# Tuning a minibinder against a Hyphomicrobiales plasmid stabilization protein

The target is a plasmid stabilization protein from Hyphomicrobiales: MVHRIAFHARAEAEIDELYELLRDKAGPAIAGTYVGGIYDLIDGLRMFPERGSLRQGKVPDLRIIGYRRRVSIAFVVQKDVVHILGVFYGGRDAQSLLEDRV

The starting design is a 91-residue minibinder: MKKIEDMTAQEFFAFLDKEEEEFFKKNEELSEKEYEKELLKKLVPYMKEFIFNNKKLTKEVKQEFVKILKDYKNKSSQELKNEVFKLLKKQ

Predicted complex (target, then binder):
């Protein structure tokens, strides 16, 4: 079954902020490749949504999948939709931020 | 636990995700270059076991995987996984 991807507005903003950070530090080509890889990983969840690790906490069925050591992508799978709840750079603990996004 | 060769692609990628998480926890101190080198040493055998021993995968898929492997040491773990994902998506 193929799933739809739905982004929480904060997750979109977090990806945009990461792009700007990387562009300012390493230029648009490196930033584009890095962020492009994040979108490629997220797009793959349409076919294979039950990835990453389930995390216990206040957000039911929360999954976390990593990208290149520095990025964590938080999502839940509900019916035929993968909801991208957050994209966190630098190892931030994001669980308290996610409670308001479900 | 199911044998790797008997997994679906969904199960296999979930298995790799779990192995990477454990690897990350144990190897935080490695440089980026060392981390990728050691991670590939761990992941490539799993990919070989899944692809070469899986009876549902075509000979063409297995042959394309051989091509992917010829230069895997020059790839990041993410690049390798993405190439394998694309290969398995099309079967």
């Amino acid at each position: 079954m193929v799933h739809r991807i739905a982004f929480h507005a904060r997750a979109e903003a977090e990806i945009d902020e990461l792009y700007e950070l990387l562009r300012d530090k390493a230029g648009p080509a490196i930033a584009g490749t890095y962020v492009g890889g994040i979108y490629d990983l997220i797009d793959g969840l349409r076919m294979f949504p039950e990835r990453g690790s389930l995390r216990q906490g206040k957000v039911p069925d929360l999954r976390i999948i990593g990208y290149r050591r520095r990025v964590s992508i938080a999502f839940v799978v509900q019916k035929d939709v993968v909801h991208i709840l957050g994209v966190f750079y630098g190892g931030r603990d994001a669980q308290s931020l996610l409670e308001d996004r479900v | 636990m199911k044998k790797i060769e008997d997994m679906t692609a969904q199960e296999f990628f979930a298995f790799l995700d779990k192995e990477e998480e454990e690897f990350f926890k144990k190897n935080e101190e490695l440089s980026e270059k060392e981390y990728e080198k050691e991670l590939l040493k761990k992941l490539v055998p799993y990919m070989k076991e899944f692809i070469f021993n899986n009876k549902k995968l075509t000979k063409e898929v297995k042959q394309e995987f051989v091509k992917i492997l010829k230069d895997y040491k020059n790839k990041s773990s993410q690049e390798l996984k993405n190439e394998v994902f694309k290969l398995l998506k099309k079967q």

The target site combines a nonpolar patch around Gly44, Met47 and Phe48 with a surface rich in arginine, including Arg51, Arg55, Arg68 and Arg69 in loops. The binder's first helix runs from target Phe48, past Arg51 and Arg55, to Arg69, which the following loop and second helix also engage. The binder's fourth helix meets target Gly44, Phe48 and Tyr67.

All structures and effects on binding here are computational predictions, and none has been measured. Each variant is made from the best design so far and compared with it.

## 1. Q10I and E21R

Together, Q10I and E21R are predicted to weaken binding greatly. In the first helix, binder Gln10 rests against target Phe48 and Glu50 and hydrogen-bonds to the Glu50 backbone. Binder Glu21 hydrogen-bonds to target Ser53 and forms a salt bridge with Arg55. Isoleucine has no hydrogen-bonding group on its side chain, and arginine would face a like charge. The variant has no reliable modelled pose, and either replacement could be responsible.

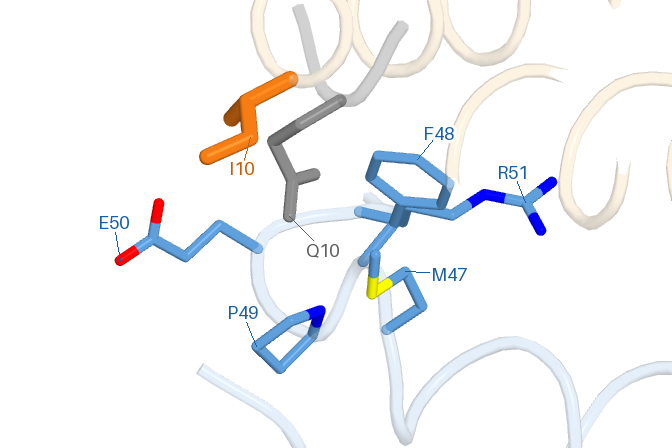
Q10I near target Phe48, Glu50 and Arg51, with the old side chain gray, the new one orange and target residues blue. The close-ups each come from a single predicted structure, whose polar contacts are dashed; only those that persist from model to model count as bonds in the text.

## 2. D17Y and E28G

The predicted effect of D17Y with E28G is strongly unfavorable. Binder Asp17, in the first helix, pairs with target Arg51, hydrogen-bonds to the Gly52 backbone and touches Ile65. Binder Glu28, in a loop, bonds to target Arg69 through its own backbone. Tyrosine adds bulk and removes the charge, while glycine may loosen the loop. With the variant's placement uncertain, these possibilities cannot be separated.

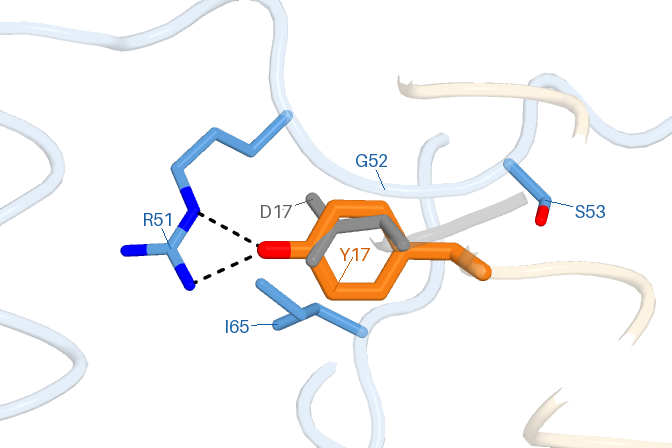
D17Y beside target Arg51, Gly52, Ser53 and Ile65.

## 3. Y35K

With Y35K, predicted binding deteriorates sharply. Binder Tyr35, in the second helix, lies against target Arg69, and an aromatic ring is a good partner for arginine's flat guanidinium group. Lysine removes the ring and brings a positive charge, which may be why no dependable pose emerges.

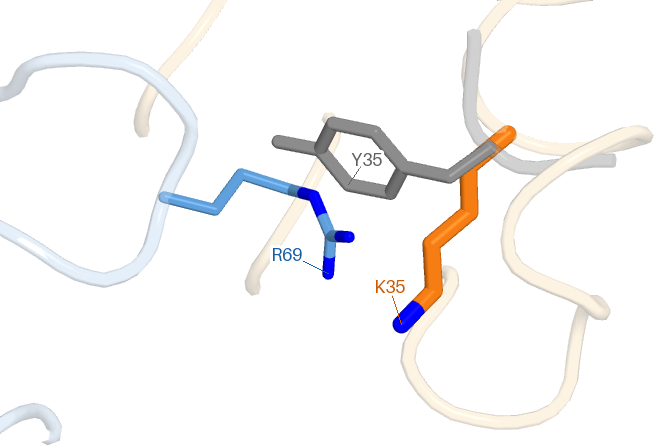
Y35K beside target Arg69.

## 4. Q10L

The Q10L variant is one to drop, as it is predicted to bind far worse. Leucine could offer target Phe48 a nonpolar surface, but it cannot replace the hydrogen bond from binder Gln10 to the target Glu50 backbone. The binder again lacks a convincing placement. This single replacement suggests that the glutamine's amide matters.

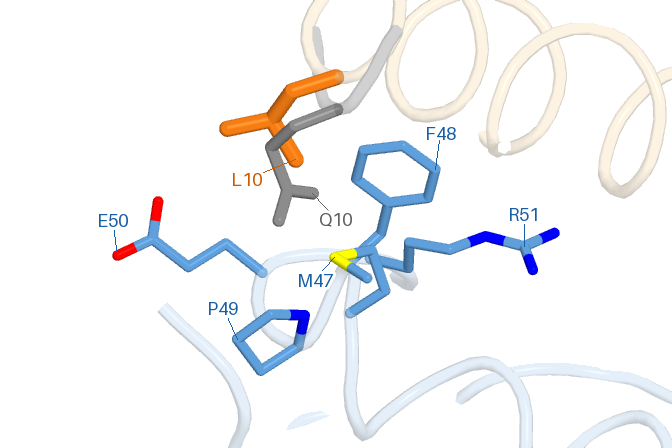
Q10L near target Phe48, Glu50 and Arg51.

## 5. F13L

The verdict on F13L is improved predicted binding, and it is carried forward. In the first helix, leucine touches target Phe48 and Arg51 just as phenylalanine does. Farther along, the backbone of binder Asn27 gains a hydrogen bond to target Arg69. A smaller hydrophobic side chain may let the helix settle more comfortably, though the local partners are unchanged.

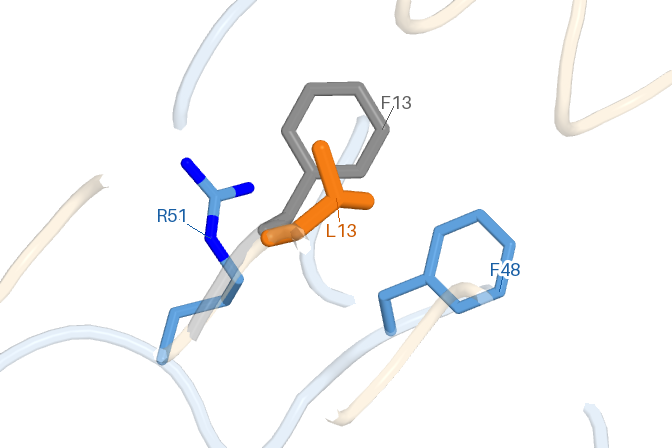
F13L with target Phe48 and Arg51.

## 6. L13G

If L13G were made, binding would be expected to suffer badly. Binder Leu13's side-chain contacts with target Phe48 and Arg51 give way to a backbone hydrogen bond to Arg51. Binder Lys89 reaches target Met47, but binder Asn27 and Glu32 lose contacts with target Arg69, and binder Phe85 leaves target Gly44. Glycine probably leaves a gap and weakens the helix, so shrinking this position has a limit.

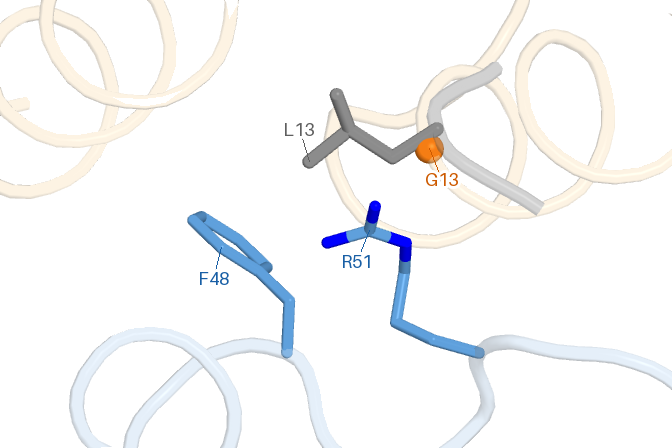
L13G with target Phe48 and Arg51.

## 7. A14K

A14K greatly weakens predicted binding. Binder Ala14, in the first helix, only grazes target Glu50 and Arg51, whereas lysine ends up near the positive charge of target Arg63. The binder shifts, gaining contacts with target Tyr34, Arg68 and Arg69 while losing packing at its own Gln10 and Leu13. Added bulk, repulsion or both could drive the move.

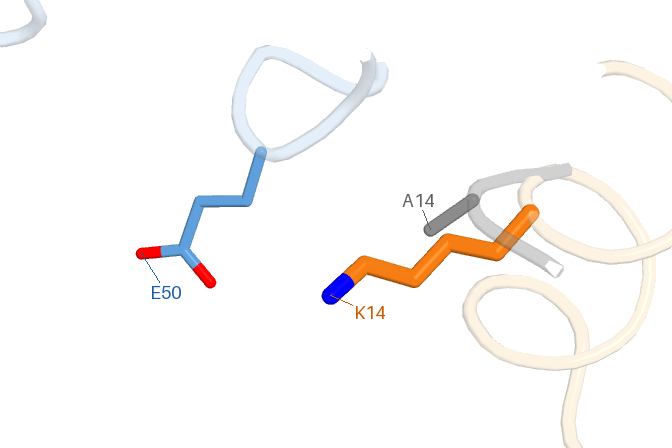
A14K beside target Glu50.

## 8. D17L and E21T

The computed effect of D17L with E21T is strongly unfavorable. These replacements remove the binder carboxylates that pair with target Arg51 and Arg55, and no trustworthy pose remains. That fits a need for acidic side chains along this face of the first helix, although neither position is tested alone.

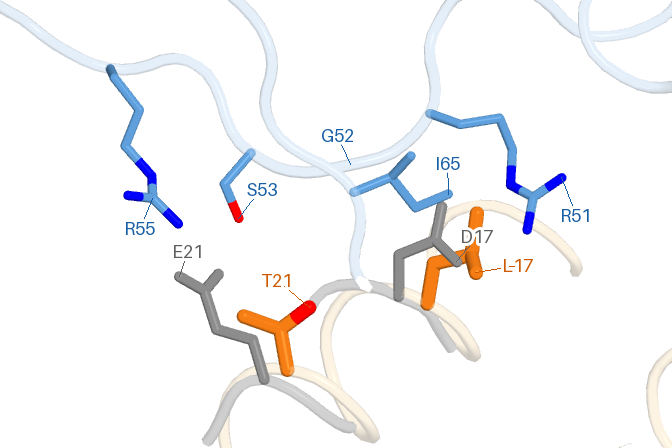
D17L and E21T laid onto the earlier design's pose, with target Arg51, Gly52, Ser53, Arg55 and Ile65.

## 9. Y35G

With Y35G, predicted binding deteriorates relative to the best design so far. Glycine gives up binder Tyr35's contact with target Arg69, and binder Asn27 and Glu32 lose their hold on that arginine too. Binder Lys81 also sits near target Arg51, a like charge. Since both lysine and glycine do worse here, the tyrosine itself probably helps organize the surface around target Arg69.

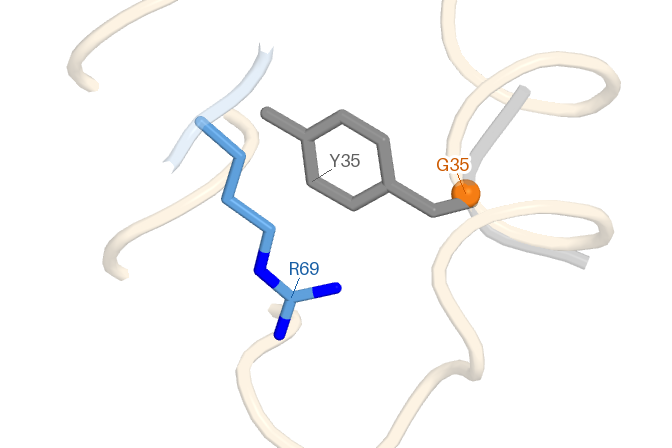
Y35G beside target Arg69.

## 10. K33E

The K33E variant brings no clear gain or loss in predicted binding and is not kept. Neither side chain at this second-helix position makes lasting contact with the target. Adding negative charge away from the interface apparently does little here, even against an arginine-rich site.

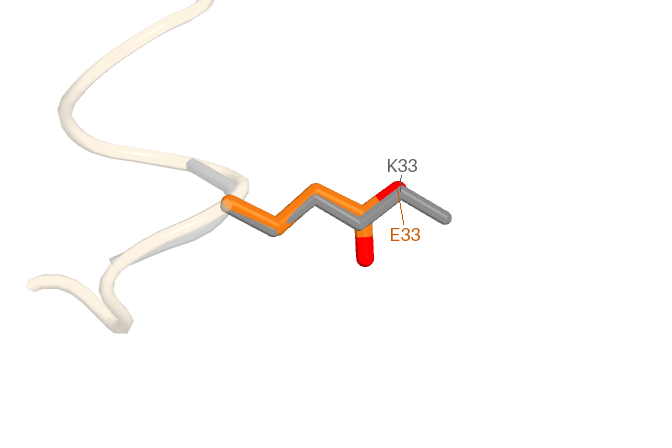
K33E, with no target residue near enough to be drawn.

## 11. F24Y

The verdict on F24Y is essentially unchanged predicted binding, so phenylalanine stays. From the binder's first helix, either ring rests against target Arg69, and the added hydroxyl seems to be tolerated. Binder Glu32 gains a salt bridge to target Arg70 without an evident net benefit.

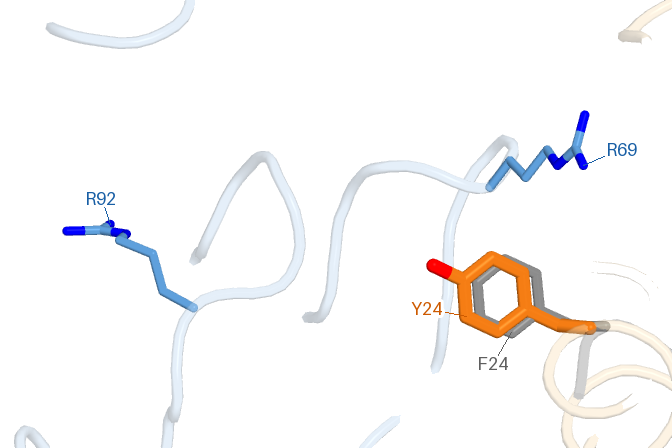
F24Y with target Arg69 and Arg92.

## 12. S76V

With S76V in place, binding is expected to improve, and it joins F13L in the best design so far. Binder Ser76, in a loop, has no consistent target partner, while valine just brushes target Arg68. Binder Glu32 loses packing against target Arg69 and gains a salt bridge to Arg70. That bridge also appears with F24Y, where it brings no gain. Valine's extra nonpolar surface may help, but the contacts do not fully explain the result.

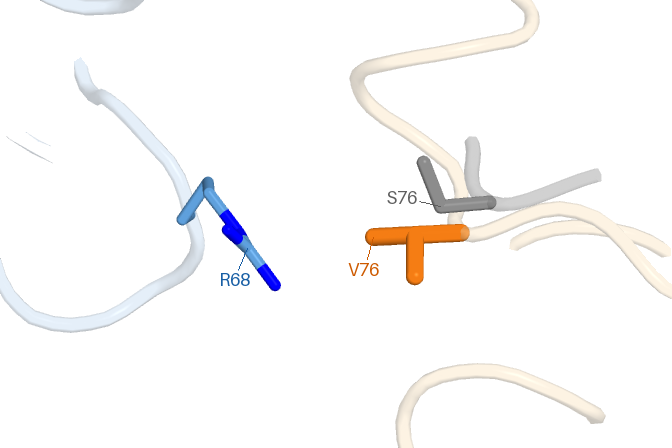
S76V beside target Arg68.

## 13. T58S and F85V

Together, T58S and F85V weaken predicted binding severely. Binder Phe85, in the fourth helix, covers target Gly44 and Phe48. In this variant the pose shifts and valine finds no stable contact, while binder Glu36 picks up a salt bridge to target Arg68. Binder loop position 58 has no regular target partner either way. Lost packing, an indirect effect of the loop or both could be at work.

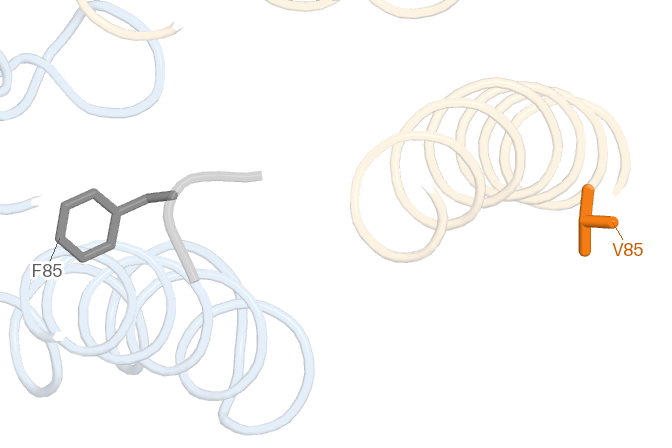
F85V with the old binder laid onto the new pose and no target residue near enough to be drawn.

## 14. N74G

The predicted effect of N74G is strongly unfavorable. Neither asparagine nor glycine at this binder loop position keeps contact with the target, so the interface offers no direct explanation. One possibility is that glycine makes the loop ahead of the fourth helix too flexible.

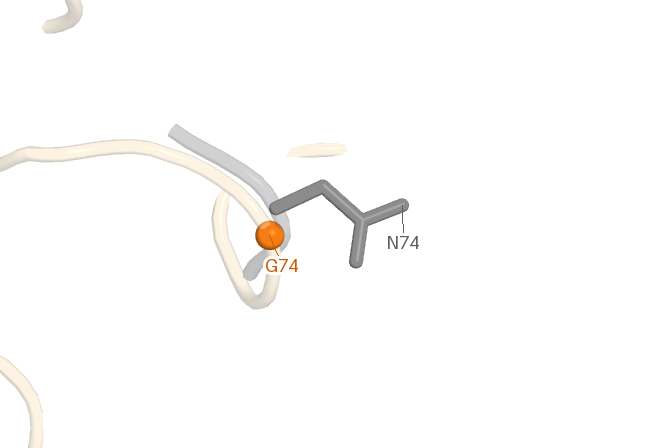
N74G, with no target residue within drawing range.

## 15. A9P

With A9P, modelled binding deteriorates sharply. Proline touches target Phe48 as alanine does, but binder Asp17 loses its contact with target Ile65. Proline restricts the backbone and lacks an amide hydrogen, so it may alter how the first helix sits even while the local contact survives.

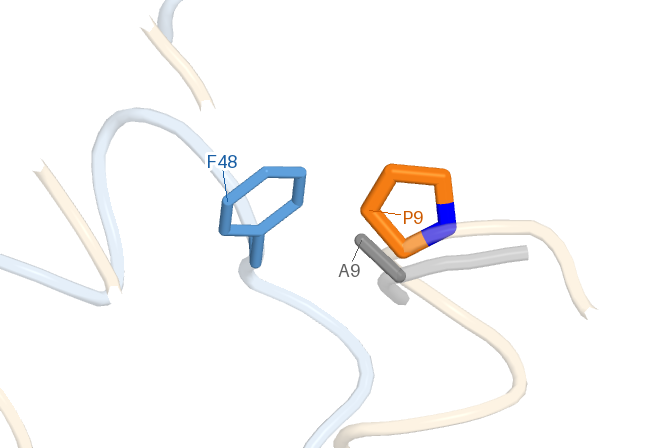
A9P beside target Phe48.

## 16. F85V and K89A

The variant with F85V and K89A is a keeper, predicted to bind better. This time binder Val85 retains the contacts with target Gly44 and Phe48. A helical turn away, binder Ala89 sits against target Met47, which lysine only skims. Binder Val76 now rests on target Arg68, and binder Asn82 meets target Asp40 and hydrogen-bonds to the Gly37 backbone.

The smaller side chains may together let the fourth helix lie closer. Neither earns the credit alone, and the contrast with variant 13 shows how much the replacement accompanying F85V matters.

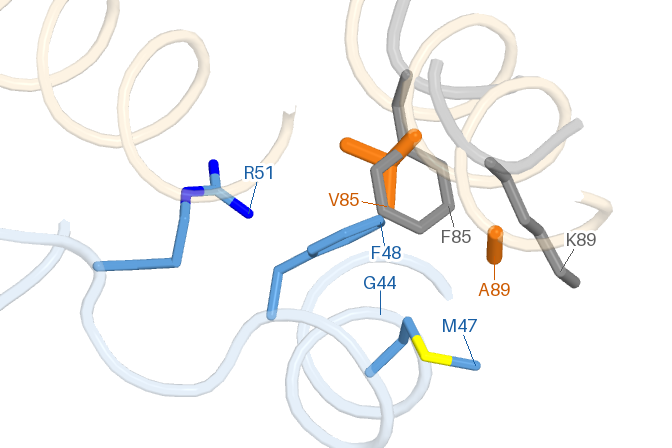
F85V and K89A with target Gly44, Met47, Phe48 and Arg51.

## 17. F24N

The verdict on F24N is greatly reduced predicted binding. Asparagine hardly reaches target Arg69, against which the ring of binder Phe24 lies. The pose shifts, the backbones of binder Asn27 and Glu28 lose their bonds to that arginine, and binder Val76 leaves target Arg68. A new contact between binder Ile68 and target Phe48 does not compensate. A short polar side chain seems unable to support this end of the interface.

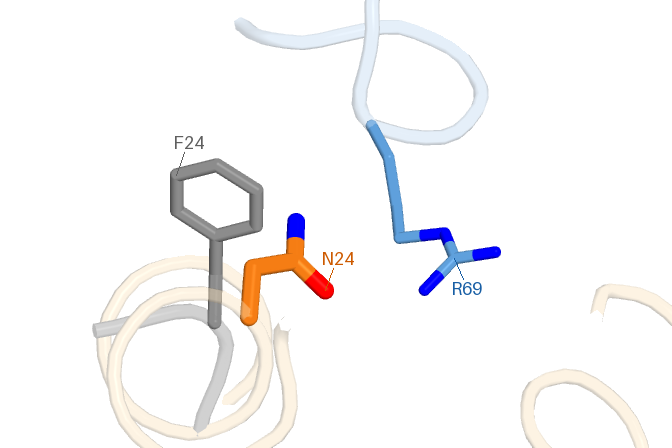
F24N beside target Arg69.

## 18. F24L and K86S

If F24L and K86S were made, predicted binding would be about the same, so the pair is not kept. Binder Leu24 preserves the contact with target Arg69, suggesting that nonpolar bulk can serve without a ring. In the fourth helix, serine gives up binder Lys86's packing and salt bridge with target Asp40. That bridge may be dispensable, or the replacements may offset each other.

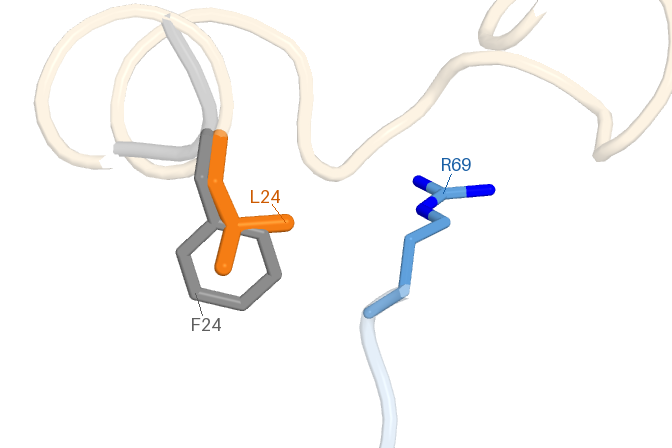
F24L beside target Arg69.

## The final design and what this target wants

The best design overall carries F13L, S76V, F85V and K89A. Its interface is confidently modelled, and it is predicted to bind far better than the start.

Its sequence is: MKKIEDMTAQEFLAFLDKEEEEFFKKNEELSEKEYEKELLKKLVPYMKEFIFNNKKLTKEVKQEFVKILKDYKNKVSQELKNEVVKLLAKQ

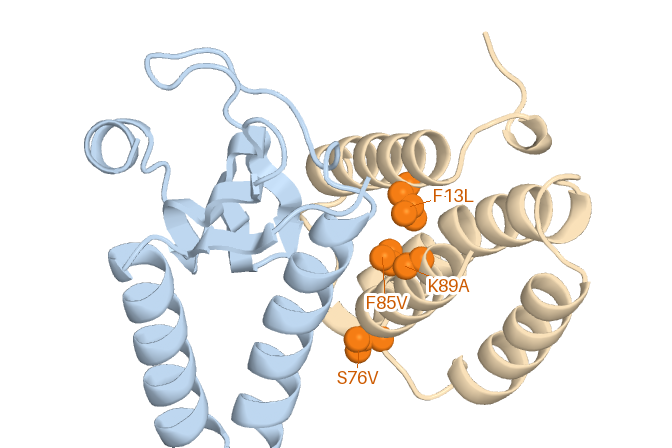
The final complex, with the target pale blue, the binder pale orange and side chains that differ from the start as orange spheres.

Around target Phe48, the predictions favor a close fit from the binder's first helix: alanine at 9, a hydrogen-bonding glutamine at 10, and leucine over phenylalanine or glycine at 13. They also favor keeping binder Asp17 and Glu21 opposite target Arg51 and Arg55, though that evidence comes from paired replacements.

Target Arg69 appears best served by binder Tyr35, an acidic Glu32, hydrogen bonds from the loop backbone and a sizeable, largely nonpolar side chain at 24. Elsewhere on the binder, the predictions favor valine at 76 beside target Arg68, and the compact pair Val85 and Ala89 against target Gly44, Met47 and Phe48.

They argue against lysine at binder positions 14 and 35, aliphatic side chains at 10, asparagine at 24, proline at 9, and glycine at 13, 35 or 74, even though that last position has no lasting contact with the target.